# Reshaping a nanobody against a Solimonas SRPBCC protein

A lone tyrosine sits in a loop of the binding site on our target, an SRPBCC domain-containing protein from Solimonas. The site also takes in a helical surface of hydrophobic and acidic residues. The binder is a nanobody, whose three binding loops, CDR1 to CDR3, rise from a supporting framework.

The target sequence: MAGVLACSAAQAEVVSQTAAGFDIEQRLSLKAEPAKVYDALTDIGRWWNPQHSYSGEAARLHLDARAGGCFCETLADGGSVQHATVIFADRPKLLRLAGALGPLQTMGVSAVLDWALQPTADGTALLMHYRVGGYASTPFEVLAPAVDAVLDEQMQRLKSYVETGKP

The starting nanobody: QVQLQESGGGLVEAGGSLRLSCLGSGLTSHILATGWFRQAPGKEREFVASISTLKGVINYADSVKGRFTISRDNAKNTVYLQMSSLKPEDTAVYYCAGLVLDEGLVWGQGTQVTVSS

Residues are numbered sequentially along each chain, not by an antibody scheme. Every structure and binding effect here is a computed prediction, plausible but unmeasured. Each variant is built on, and compared with, the best design so far, called the working design.

## K55Y

Lys55, in the binder's CDR2, lies against the target's Ala149 and Asp152 and forms a salt bridge with the latter. Replacing it with tyrosine has a large predicted consequence: binding gets much worse.

The variant has no reliable placement on the target, so its contacts can't be read. Losing the positive charge opposite Asp152 is a likely cause, though the ring's bulk may also matter. Lys55 stays.

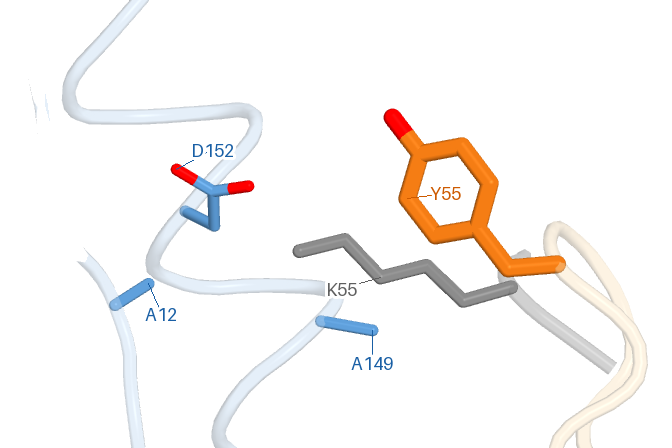
K55Y laid onto the earlier design's pose, with the old side chain in gray, the new one in orange, and the target's Ala12, Ala149 and Asp152 in blue. These views use one predicted model apiece and draw its polar contacts as dashes; the description keeps to bonds found in a majority of the models.

## L101F

Leu101, in CDR3, rests on the target's His52, Ser53 and Gly102, and its backbone hydrogen-bonds to that lone tyrosine, Tyr54. In the prediction, phenylalanine here appears to boost binding.

Phe101 keeps those neighbors and packs against Tyr54 as well, although the hydrogen bond is no longer seen. A broad, flat ring probably covers this loop surface more fully than leucine can. L101F joins the working design.

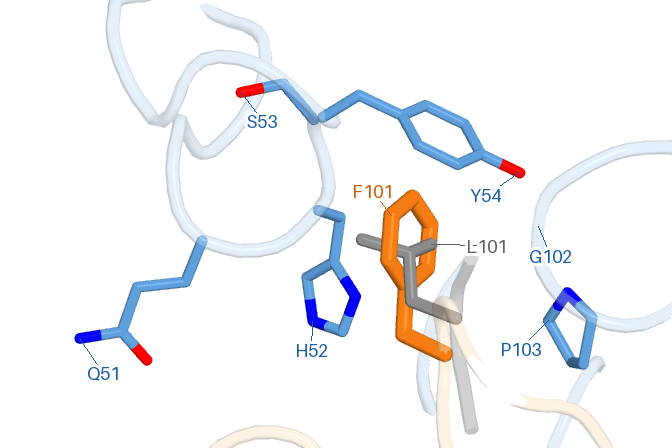
L101F among the target's Gln51, His52, Ser53, Tyr54, Gly102 and Pro103.

## A33M and F101Y

Ala33, in CDR1, only grazes the target's Val142 and Ala146, while Phe101 sits against target residues His52 to Tyr54 and Gly102. With methionine at 33 and tyrosine at 101, the binder is predicted to hold the target less tightly.

Met33 presses on Val142 and Ala146, and Tyr101 adds contact with the target's Pro103 and a hydrogen bond to the His52 backbone. Elsewhere, the binder's Ser50 leaves Val142, and its Asn59 loses a hydrogen bond to the target's Glu141 backbone. Methionine may crowd the helix, or the hydroxyl may be costly to bury, but the two effects can't be separated. Neither replacement is kept.

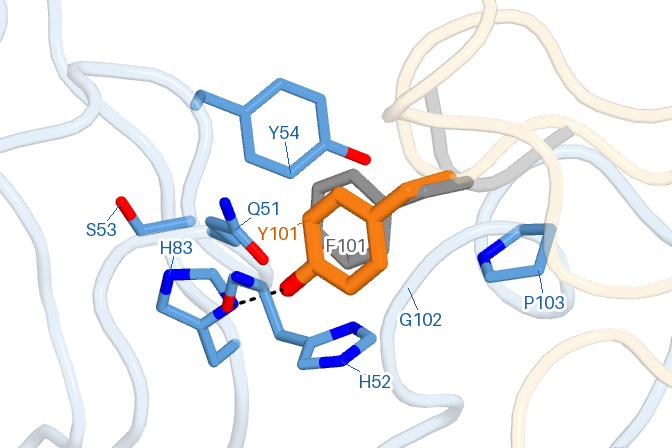
F101Y with nearby target residues, including His52, Tyr54, His83 and Pro103.

## E103R

Glu103, in CDR3, has no lasting contact with the target, and arginine reverses its charge. In this variant, the modelled interaction is preserved.

Arg103 merely brushes the target's Thr106. The position probably faces mostly solvent, where either charge is comfortable. The working design keeps Glu103.

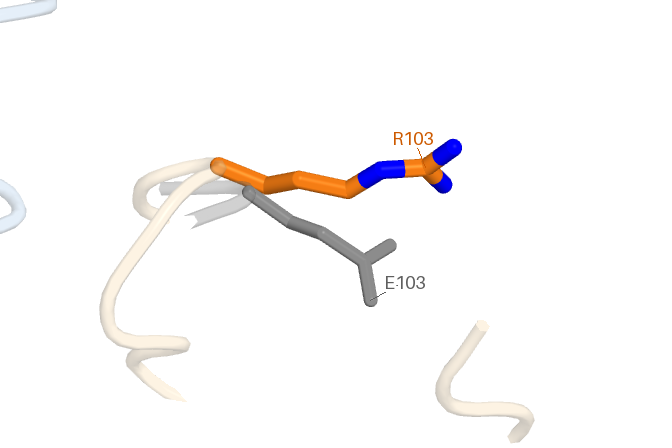
E103R, with no target residue near enough to draw.

## F101K

This replacement trades the ring lying on the target's His52, Ser53, Tyr54 and Gly102 for a flexible, charged chain. Should the binder carry F101K, its affinity is expected to fall sharply.

Lys101 finds no stable partner, and the nanobody shifts. Its Leu32 comes off the target's Pro103 and Val150, while contacts around the target's Glu141 and Val142 rearrange. The patch under position 101 seems to offer nothing that repays stripping water from a charge. Phe101 stays.

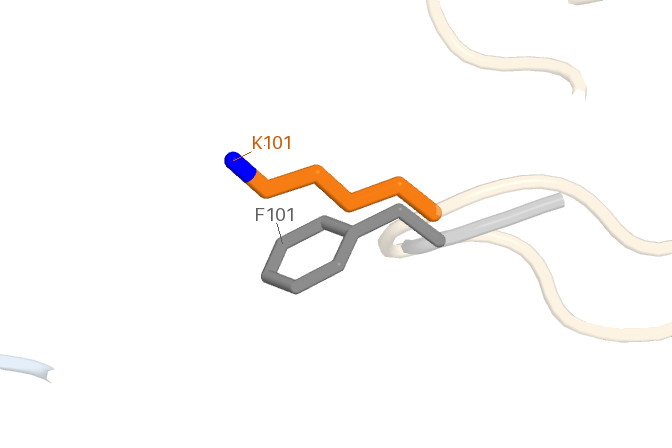
F101K, with the old binder laid onto the new pose and no target residue close enough to show.

## L105N

Leu105, in CDR3, leans on the target's Thr138. Swapping in polar asparagine is of little computed consequence: binding holds.

Asn105 hydrogen-bonds to the target's Ser137 and Thr138, including the Ser137 backbone. These bonds may roughly make up for the lost packing, since hydroxyl-bearing neighbors suit a polar partner. With no clear gain, Leu105 remains.

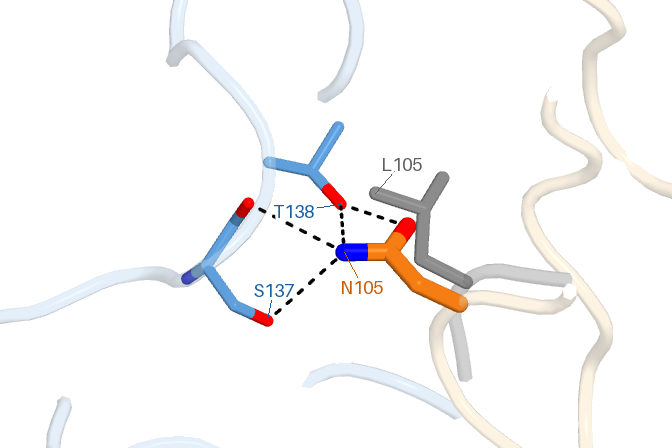
L105N beside the target's Ser137 and Thr138.

## H30L

His30, in CDR1, makes only glancing contact with the target's Gln51. As modelled, leucine in its place appears to be neutral.

Leu30 touches Gln51 just as lightly, which suggests there is little here for a greasy side chain to grip. The binder's Phe47 and Ser52 pick up contacts with the target's Glu141 and Pro145, respectively, to no evident benefit. The replacement is not carried forward.

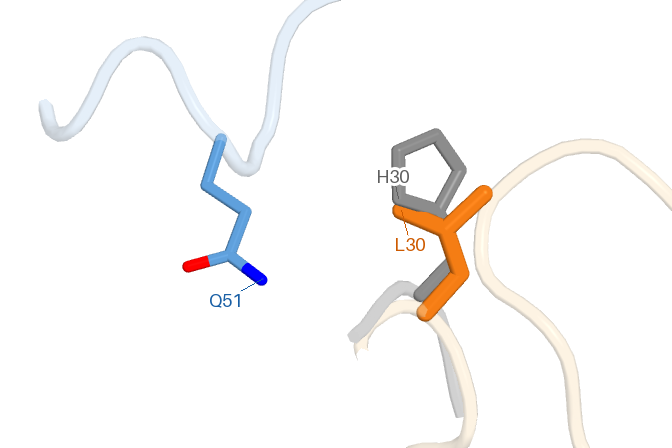
H30L next to the target's Gln51.

## F101P and G104A

Two CDR3 residues change together. Phe101, on the target's Tyr54 loop and Gly102, becomes proline, and Gly104, which skims the target's Pro103 and Thr106, becomes alanine. The resulting binder is predicted to bind far less tightly.

Pro101 has no steady hold, and Ala104 only brushes the target's Met107, Ser137 and Thr138. Losing the ring is a plausible cause, but both replacements also restrict the backbone, and either could distort CDR3. Both are dropped.

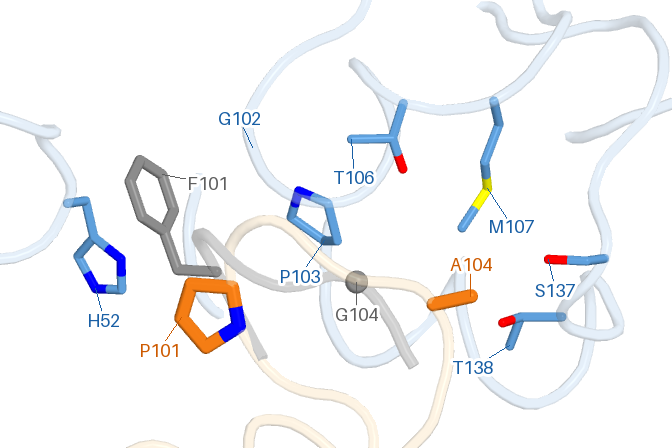
F101P and G104A, with target residues including His52, Gly102, Pro103, Met107 and Thr138.

## D102Y

The binder's Asp102, in CDR3, sits against the target's Tyr54. In the variant with tyrosine here, the predicted interaction is weakened.

Tyr102 still touches Tyr54 and adds hydrogen bonds to the target backbone at Ser53 and Tyr54. The contacts don't explain the loss, a reminder that extra hydrogen bonds need not improve a design. Asp102 stays.

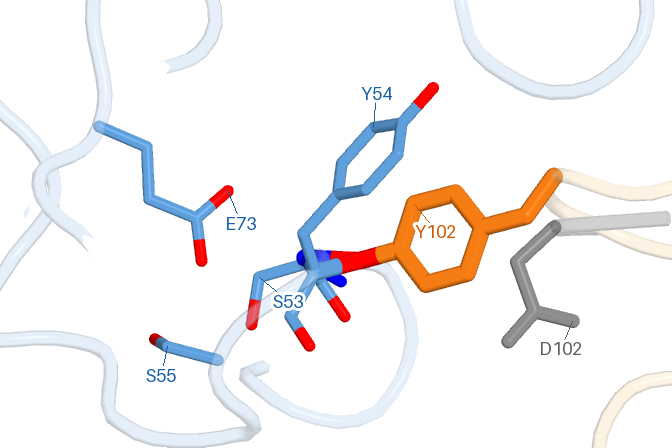
D102Y near the target's Ser53, Tyr54, Ser55 and Glu73.

## S50G

Ser50, in CDR2, tucks against the target's Val142. Should the binder carry glycine instead, its computed affinity falls.

With no side chain, Gly50 loses that contact, and a new one between the binder's Phe47 and the target's Glu141 doesn't compensate. Serine probably fills useful space, and glycine may also loosen the backbone. Ser50 is retained.

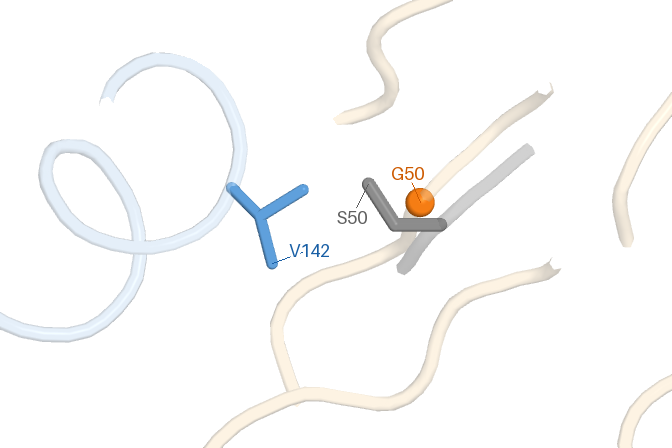
S50G opposite the target's Val142.

## K55G and F101L

Glycine replaces Lys55, the partner of the target's Ala149 and Asp152, while Phe101 on the target's Tyr54 loop reverts to leucine. The pair's predicted consequence is severe: binding worsens greatly.

Gly55 makes no lasting contact, and Leu101 keeps only the target's Tyr54 and Gly102. The nanobody shifts, bringing its Glu44 near the like-charged Glu141 of the target. Leucine has already fared worse than phenylalanine at 101, and the missing salt bridge probably adds to the damage, though their shares are unknown. The working design is unchanged.

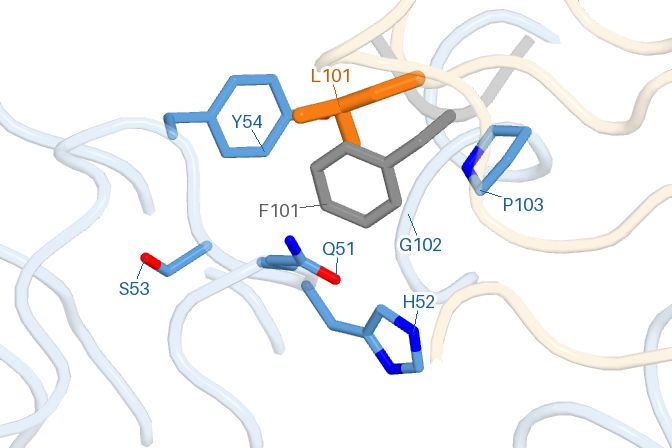
F101L with the target's Gln51 to Tyr54, Gly102 and Pro103.

## L105W

Leu105, resting on the target's Thr138, now gives way to bulky tryptophan. By the prediction, this appears to leave binding about the same.

Trp105 hydrogen-bonds to Thr138 and spreads over it and the target's Val142 and Leu143, and the binder's Phe37 and Trp107 also reach Thr138. Why the added contact brings no gain is unclear. With leucine, asparagine and tryptophan faring alike, the position looks tolerant, and Leu105 stays.

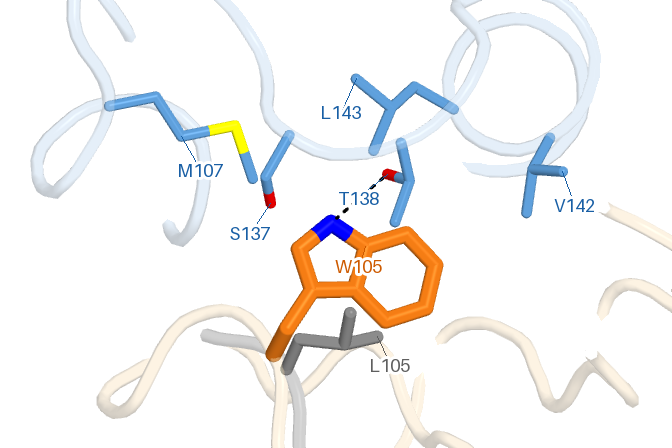
L105W among the target's Met107, Ser137, Thr138, Val142 and Leu143.

## L32V

Leu32, in CDR1, spans the target's Pro103 and Val150. With the shorter valine, the binder is expected to bind less tightly.

Val32 reaches Val150 but not Pro103. Leucine's extra carbon probably lets it bridge these two hydrophobic residues, and the working design keeps it.

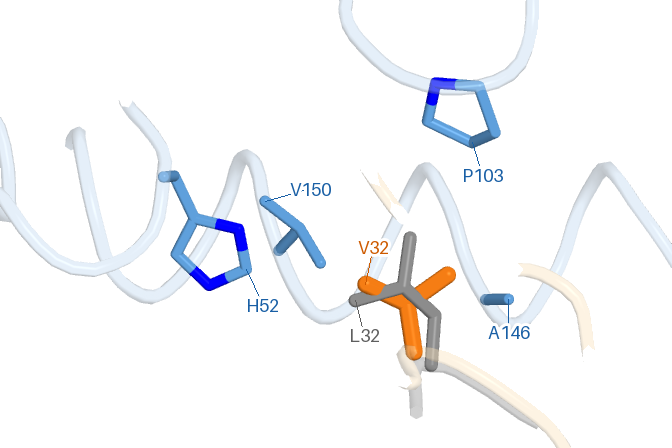
L32V with the target's His52, Pro103, Ala146 and Val150.

## S52T

The binder's Ser52, in CDR2, lightly touches the target's Pro145 and Ala146. In the threonine variant, the modelled interaction is strengthened.

Thr52 settles against both residues, and the binder's Phe37 gains the target's Val142, although its Ser50 and Asn59 lose their contacts with Val142 and Glu141. The added methyl group likely fills a small gap over this nonpolar stretch of helix. S52T joins L101F in the working design.

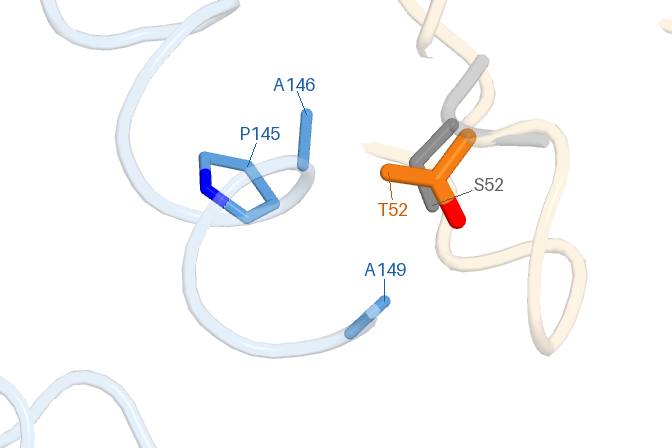
S52T beside the target's Pro145, Ala146 and Ala149.

## H30R and L99V

His30, which has no steady target contact in the working design, becomes arginine. Leu99, a CDR3 residue lying on the target's Pro103 and Leu143, becomes valine. Should the binder carry both, its affinity is predicted to rise greatly.

Arg30 hydrogen-bonds to the target's Ser53 backbone, while Val99 keeps leucine's partners and adds the target's Val142. The binder's Ser50 regains Val142 as its Phe47 leaves it, its Thr52 eases off the target's Ala146, and its Leu105 moves from the target's Thr138 to Met107 and Pro139. Arginine's reach may help, or compact valine may let the surfaces seat better, but neither is tested alone. Both are kept.

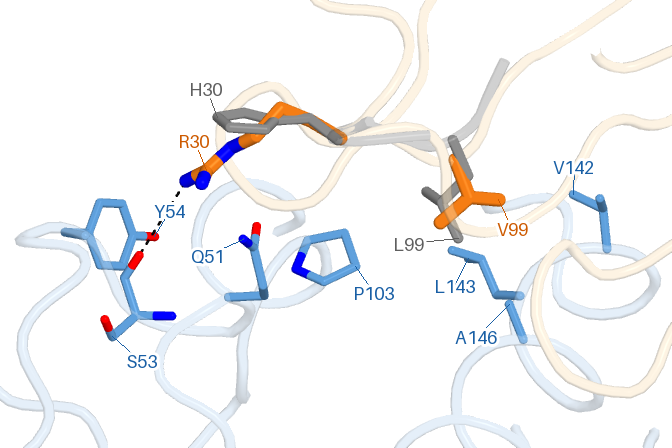
L99V and H30R, with target residues including Ser53, Pro103, Val142 and Leu143.

## The design with H30R, S52T, L99V and L101F

The best design overall carries these four replacements. It is predicted to bind far better than the starting nanobody, with a confidently modelled interface.

Its sequence: QVQLQESGGGLVEAGGSLRLSCLGSGLTSRILATGWFRQAPGKEREFVASITTLKGVINYADSVKGRFTISRDNAKNTVYLQMSSLKPEDTAVYYCAGVVFDEGLVWGQGTQVTVSS

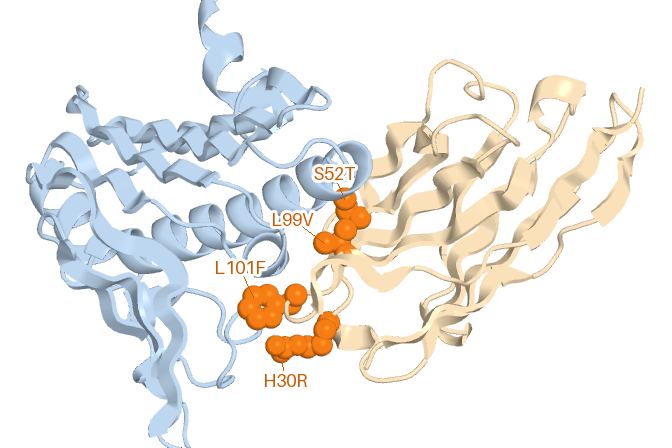
The whole final complex, with the target in pale blue, the binder in pale orange, and side chains that differ from the start as orange spheres.

## What this target wants

At the target's Tyr54 loop, the predictions favor phenylalanine at binder position 101, with aspartate beside it at 102. Along the target's helices, they favor closely fitted binder side chains: Leu32 bridging Pro103 and Val150, Ser50 against Val142, and Thr52 against Pro145, with Lys55 supplying a positive charge for Asp152. The binder's Arg30 and Val99 are favored as a pair. Its Phe37, Phe47 and Leu54 also line the interface, though no variant tests them.

The predictions argue against lysine at binder position 101, tyrosine at 102, trimming 32 or 50, and giving up Lys55. F101P with G104A and A33M with F101Y are disfavored as combinations. Binder positions 103 and 105 accept the replacements tried without gaining from them, and across the site a well-fitted side chain seems to count for more than added contacts alone.